# Mutating a minibinder against Mucin-6

The target is human Mucin-6 (MUC6).

Target sequence: GHCSLEGGSFVTTFDARPYRFHGTCTYILLQSPQLPEDGALMAVYDKSGVSHSETSLVAVVYLSRQDKIVISQDEVVTNNGEAKWLPYKTRNITVFRQTSTHLQMATSFGLELVVQLRPIFQAYVTVGPQFRGQTRGLCGNFNGDTTDDFTTSMGIAEGTASLFVDSWRAGNCPAALERETDPCS

Starting binder sequence: DTLRKLARVLYWLAVVLMWEAERAFEAGNFEEAFRLAEEAGELIEYAIKWAEEAIKEGDTDPETEELLKEAEKLAKEVERFIAKVAEEL

Folding the sequences together gives this model.
Amino acid sequence: GHCSLEGGSFVTTFDARPYRFHGTCTYILLQSPQLPEDGALMAVYDKSGVSHSETSLVAVVYLSRQDKIVISQDEVVTNNGEAKWLPYKTRNITVFRQTSTHLQMATSFGLELVVQLRPIFQAYVTVGPQFRGQTRGLCGNFNGDTTDDFTTSMGIAEGTASLFVDSWRAGNCPAALERETDPCS
Amino acid sequence: DTLRKLARVLYWLAVVLMWEAERAFEAGNFEEAFRLAEEAGELIEYAIKWAEEAIKEGDTDPETEELLKEAEKLAKEVERFIAKVAEEL
Repeated sequence: GHCSLEGGSFVTTFDARPYRFHGTCTYILLQSPQLPEDGALMAVYDKSGVSHSETSLVAVVYLSRQDKIVISQDEVVTNNGEAKWLPYKTRNITVFRQTSTHLQMATSFGLELVVQLRPIFQAYVTVGPQFRGQTRGLCGNFNGDTTDDFTTSMGIAEGTASLFVDSWRAGNCPAALERETDPCS
Repeated sequence: DTLRKLARVLYWLAVVLMWEAERAFEAGNFEEAFRLAEEAGELIEYAIKWAEEAIKEGDTDPETEELLKEAEKLAKEVERFIAKVAEEL
């Protein structure tokens, strides 16, 4: 299964359903019982810096009971807040520079993340077949049916991306960051 | 600006962990609440470190000072929460 975060805010789900959203928050990209230690993959979006309402991916986070791996658009990789030299290896996870423009996080549990650093910060998530029908979040449910990929955190299938995306916010997002996109007084 | 953006991500992650810690506390899972809060505090310490380093490196963006203040505020809230959870252990 393949999920991609491309351009400013374009997402394509594991079932190949494309959508776009704008937001300045941390979002749950992928949750699954196949991820050990309550693992989740999260995506952090912020203003894109054109002084407009556009937002873009600024970090991808793998969160579990064991690891808090942050891969930022500025090429810094941390675990539990501490900056790490690449290649960086834990028991189940290896983060390394795949090319001069790409980083890869490989895992023993069937999750692979490739992050494009330049020219635009983008992410590509690959999961093994054991994840089929067992995913939740912005990457959809991986059940082969695009009509219910917009299933909210409450389990409701929505017809629009905005309600679906808003349901997958993690934590309390700072309201001030969301309002800086309005140039009118 | 690199260090400010990293600090912001770590701060947001700490907020997520504290939200999880509060839910664990409400559910009576006090060991889980304690662990999550300690992890949040660790991330906040790094967020503060990187924000301060950004300022030392010449970051004059007012958002960096605001982030530092918010992170210091959250650190105190985490300390109070840890003390509260410890009473239940």

All structures and binding outcomes here are computed predictions, not measurements.

## W50R

Q: Binder W50, in helix 2, hydrogen-bonds to the backbone of target G81. Is the W50R variant expected to keep, gain or lose binding?

A: It is predicted to gain binding and becomes the reference, the best design so far. R50 makes no lasting contact, but the binder shifts. Its V9 gains target V76 and its W12 gains target V58 and A59, while its T2 and L6 lose their contacts. Binder D1 also leaves the like-charged target D74, so better nonpolar packing and less repulsion may explain the gain.

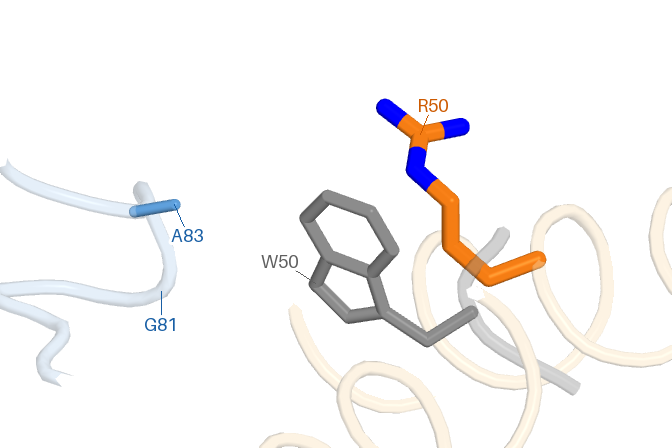
W50R near target G81 and A83, with the old side chain gray, the new one orange and target residues blue. Each close-up shows one of several predicted models, with close polar atoms joined by dashes; the description keeps to bonds found in a majority of the models.

## V9W

Q: Binder V9, in helix 1, nestles against target V70, V76 and T78. Would V9W hurt the binder's grip?

A: Yes, predicted binding weakens greatly, and the reference stands. The variant cannot be placed reliably on the target. Tryptophan is probably too bulky for a site that suits valine.

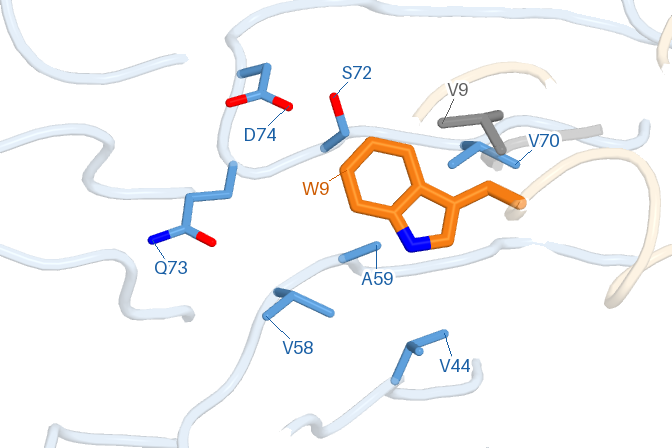
V9W with target V44, V58, A59, V70, S72, Q73 and D74.

## R23Y/R50L

Q: Neither binder R23, in helix 1, nor R50, in helix 2, holds a steady target contact. Which direction does binding move with R23Y/R50L?

A: Upward, in the prediction, and this variant becomes the reference. Neither new residue engages the target, so contacts do not explain the gain, and neither mutation can be credited alone.

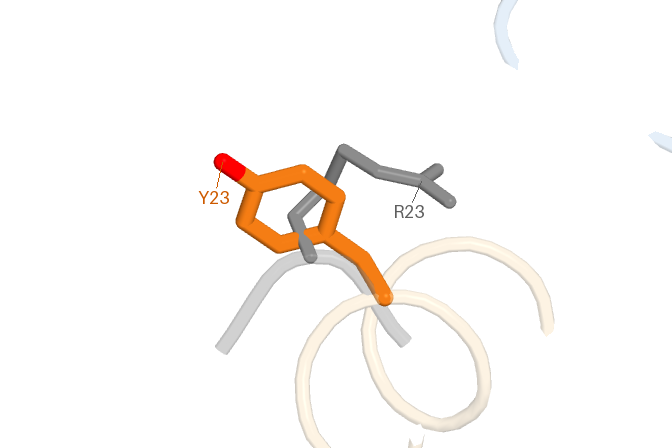
R23Y, with no target residue close enough to draw.

## W19F/Y23R

Q: In binder helix 1, W19 lies against target I28, M42, A170 and G171, while Y23 has no regular partner. Does W19F/Y23R make this a weaker binder?

A: Not weaker, just about equivalent as modelled, so the reference stays. F19 keeps target I28 and A170, and R23 grazes target I28 and Q31. A smaller aromatic ring seems to preserve enough of the packing.

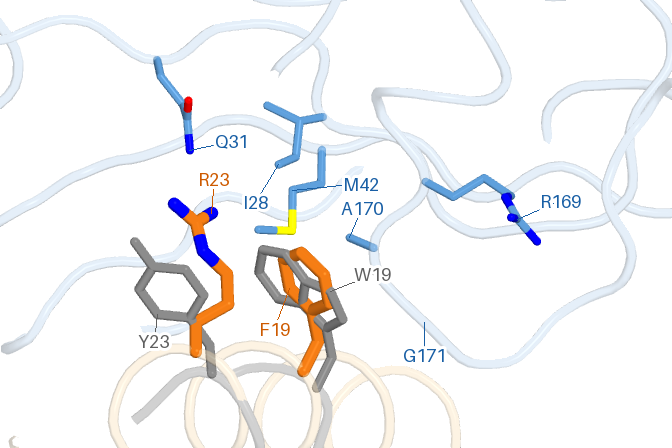
W19F/Y23R with target I28, Q31, M42, R169, A170 and G171.

## V9T/Y23R

Q: Binder V9 meets target V70, V76 and T78, and binder Y23 has no stable contact. Is V9T/Y23R affinity-enhancing, affinity-reducing or affinity-neutral?

A: It is predicted to be strongly affinity-reducing and is dropped. T9 touches the same target residues, and R23 has no steady partner. Since Y23R is tolerated alongside W19F, suspicion falls on V9T. Threonine has valine's shape, but burying its hydroxyl against nonpolar side chains may be costly.

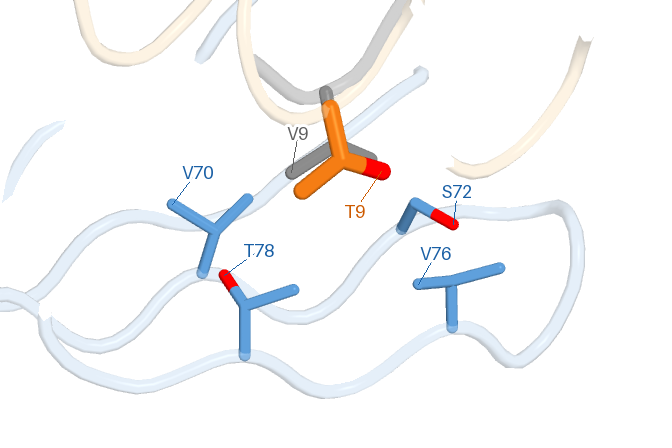
V9T with target V70, S72, V76 and T78.

## Y23K

Q: Binder Y23 does not consistently reach the target. What is the verdict on Y23K: tighter, looser or the same binding?

A: About the same, by computation, and the reference is unchanged. K23 brushes target Q31. Elsewhere, binder L13 and L17 gain target V70 and L63 respectively, and binder E32 forms a salt bridge with target R65. Added contacts need not mean a better design.

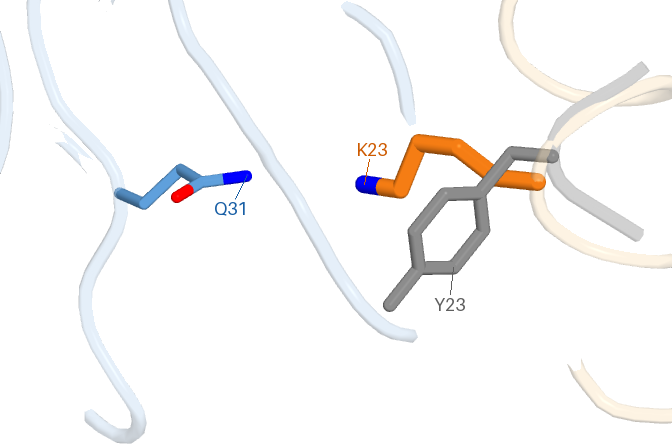
Y23K beside target Q31.

## W19M

Q: Binder W19 covers target I28, M42, A170 and G171. Should we expect W19M to keep, gain or lose binding?

A: It is expected to lose binding heavily, so W19 stays. No dependable binding arrangement emerges. Given the tolerance of phenylalanine in W19F/Y23R, this patch probably needs a flat, rigid ring, which flexible methionine cannot supply.

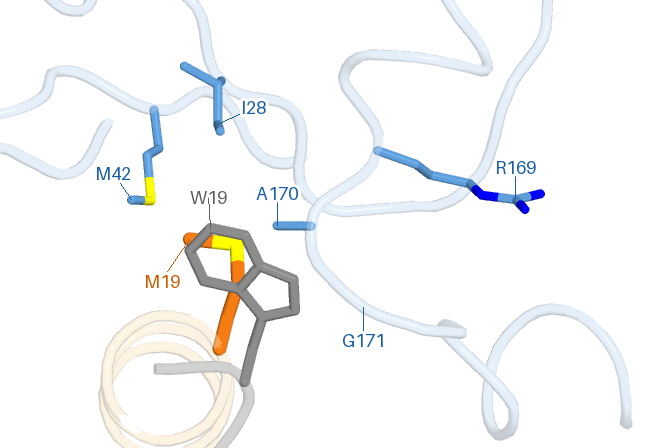
W19M with target I28, M42, R169, A170 and G171.

## Y11W/Y23R

Q: Binder Y11 and Y23, both in helix 1, lack persistent target contacts. Would Y11W/Y23R hurt the binder's grip?

A: No, it slightly improves predicted binding, and the variant becomes the reference. Neither W11 nor R23 settles against the target, which leaves the small gain unexplained.

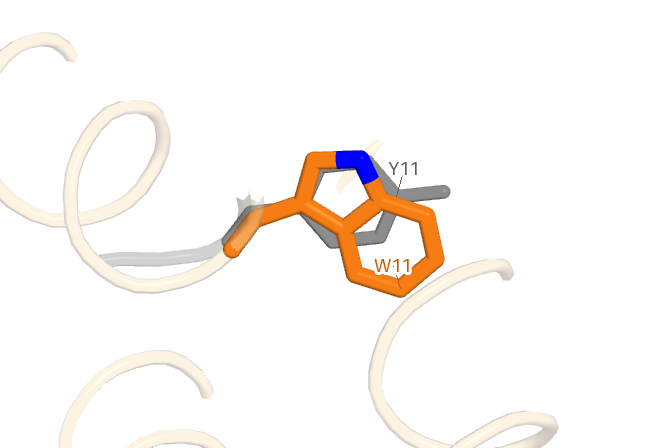
Y11W, with no target residue near enough to show.

## W11Y/V15I

Q: In binder helix 1, W11 has no steady partner and V15 only skims target G171. Which way does binding move with W11Y/V15I?

A: Predicted binding stays roughly flat, and the reference holds. I15 lightly touches target G171 and N172, Y11 stays unengaged, and binder R35 comes near the like-charged target K68. Position 15 may be too peripheral for extra bulk to help.

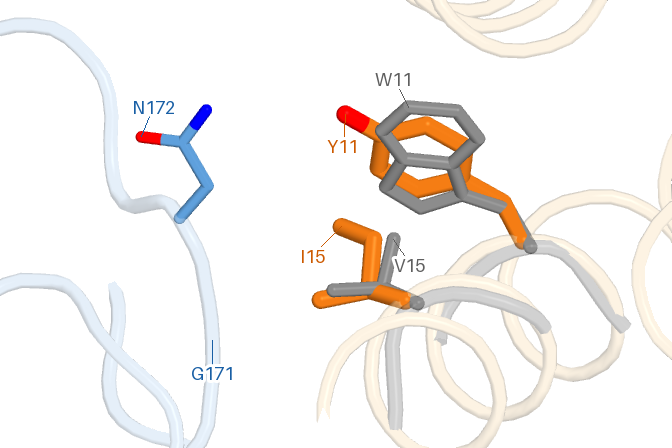
W11Y/V15I with target G171 and N172.

## W11Y/V16I

Q: Binder V16, in helix 1, rests on target T26 and M42, while W11 makes no lasting contact. Does W11Y/V16I weaken the binder?

A: No, computed binding is about equivalent, and the variant is not kept. I16 adds target V61, Y11 remains unengaged, and binder E20 loses target L63. The site appears to have room for another methyl group, with gain and loss perhaps cancelling.

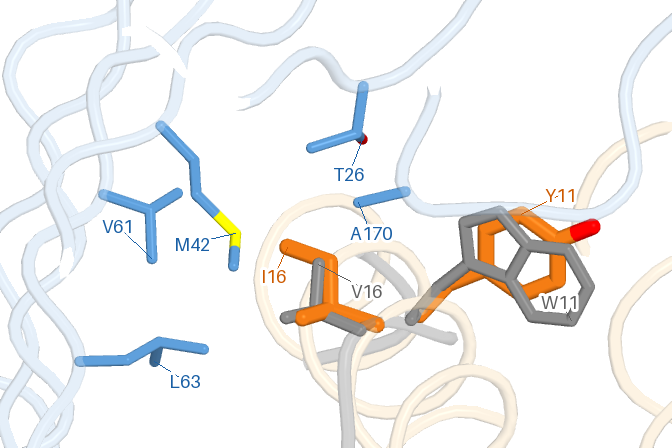
W11Y/V16I with target T26, M42, V61, L63 and A170.

## V9L/W11Y

Q: Binder V9 fits against target V70, V76 and T78, whereas W11 has no firm contact. Does V9L/W11Y enhance affinity, reduce it or leave it alone?

A: It sharply reduces predicted affinity and is set aside. L9 keeps target V70 but trades V76 and T78 for S72, and Y11 finds no partner. W11Y is tolerated in the two preceding variants, making V9L the likelier cause. Leucine is longer and branches farther from the backbone, which may spoil the fit.

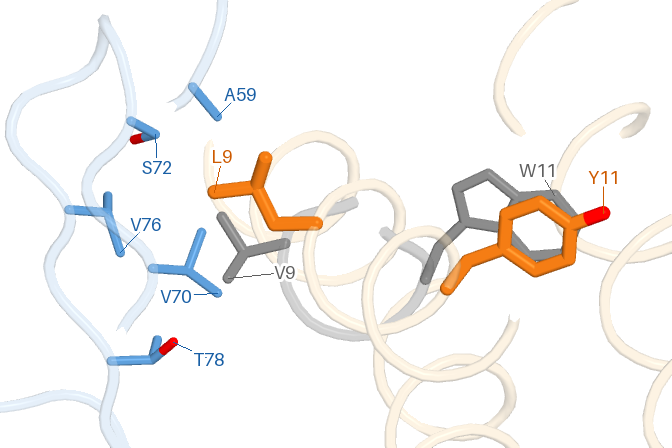
V9L/W11Y with target A59, V70, S72, V76 and T78.

## W11Y/L50F

Q: Neither binder W11 nor L50 stays in touch with the target. Is binding tighter, looser or the same with W11Y/L50F?

A: Much looser, as modelled, so the reference remains. Y11 now leans on target P174, while F50 has no stable contact. This does not readily explain the loss. Together with W50R, it hints that aromatic rings suit position 50 poorly, though L50F is not tested alone.

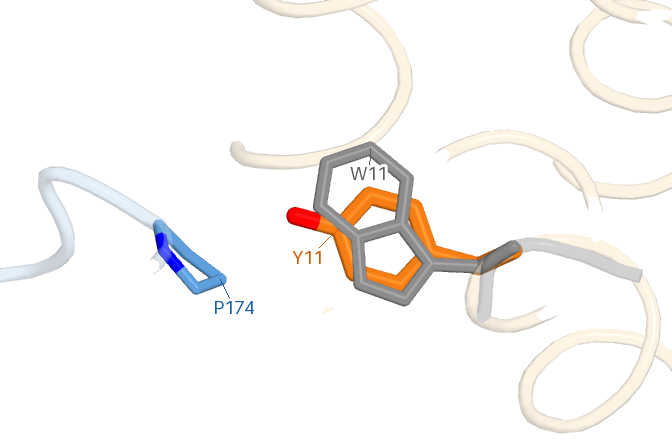
W11Y beside target P174.

## V15A/M18L

Q: In binder helix 1, V15 grazes target G171 and M18 has no regular partner. Is V15A/M18L expected to keep, gain or lose binding?

A: It is expected to gain binding and becomes the reference. A15 no longer reaches the target steadily, L18 brushes target N172, and binder E20 loses its packing with target L63. These small changes explain little. Alanine favors helices more than valine does and may steady helix 1, but either mutation could be responsible.

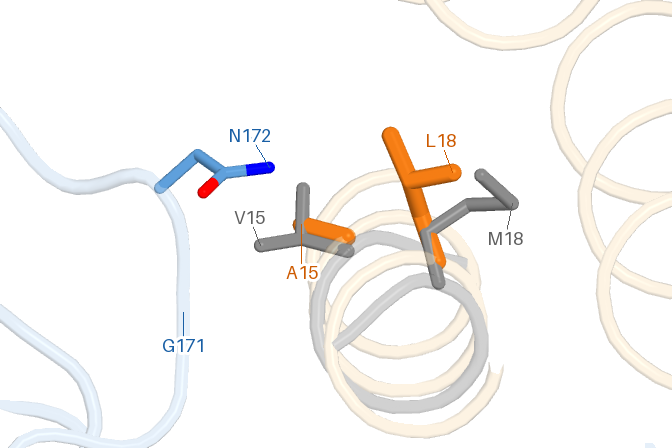
V15A/M18L with target G171 and N172.

## W19R/E20M

Q: Binder W19 sits on target I28, A170 and G171, and its helix 1 neighbor E20 just reaches target M42 and L63. Would W19R/E20M hurt the grip?

A: Yes, predicted binding is far weaker, and the variant is discarded. R19 meets target G171, N172 and the like-charged R179, while M20 skims target M42, L63 and A170. Binder L6 and W11 gain contacts, but V9, W12 and L13 lose target T78, V44 and K68 respectively. Losing the ring and adding repulsion plausibly unsettle the interface, although E20M may contribute.

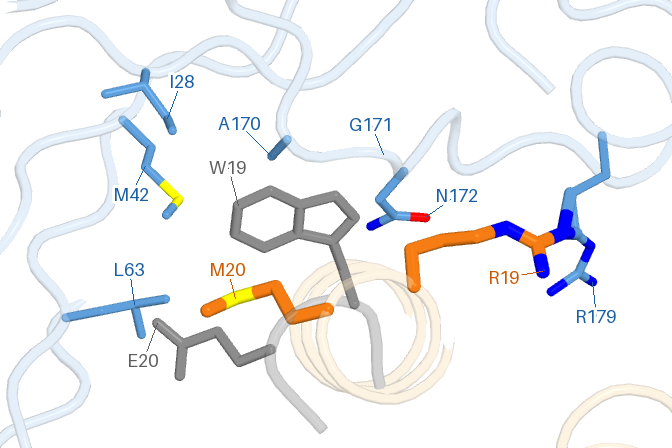
W19R/E20M with target I28, M42, L63, A170, G171, N172 and R179.

## The resulting design

The best design is the V15A/M18L variant. It differs from the start by Y11W/V15A/M18L/W50L and is predicted to bind far better.

Final sequence: DTLRKLARVLWWLAAVLLWEAERAFEAGNFEEAFRLAEEAGELIEYAIKLAEEAIKEGDTDPETEELLKEAEKLAKEVERFIAKVAEEL

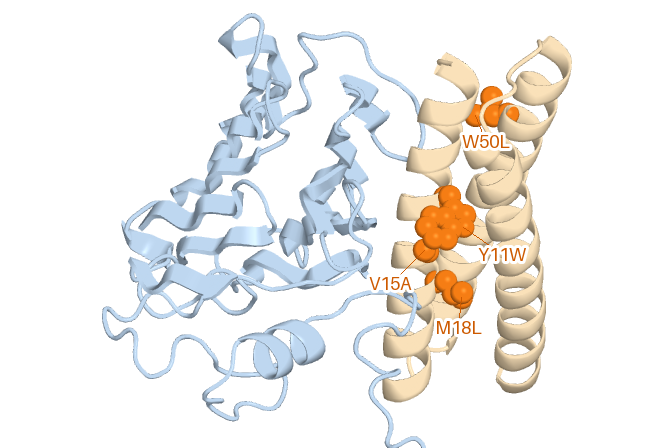
The final complex, with the target pale blue, the binder pale orange and side chains that differ from the start as orange spheres.

## What MUC6 wants from a binder

The predictions favor a largely nonpolar face on helix 1. Binder V9 sits on target V70, V76 and T78; W12 on target V44, V58 and A59; V16 on target T26, M42 and L63; and W19 on target I28, A170 and G171. Binder L13, L17 and E39 gather around target K68, while binder K5 and L10 meet target D74 and G81 respectively.

They favor valine at binder position 9, an aromatic ring at 19, and valine or isoleucine at 16; W12 is never varied. Outside this core, they favor alanine at 15 paired with leucine at 18, and a nonaromatic residue such as leucine at 50, while position 23 appears permissive. They argue against larger or polar side chains at 9, and against flexible or positively charged replacements for the ring at 19.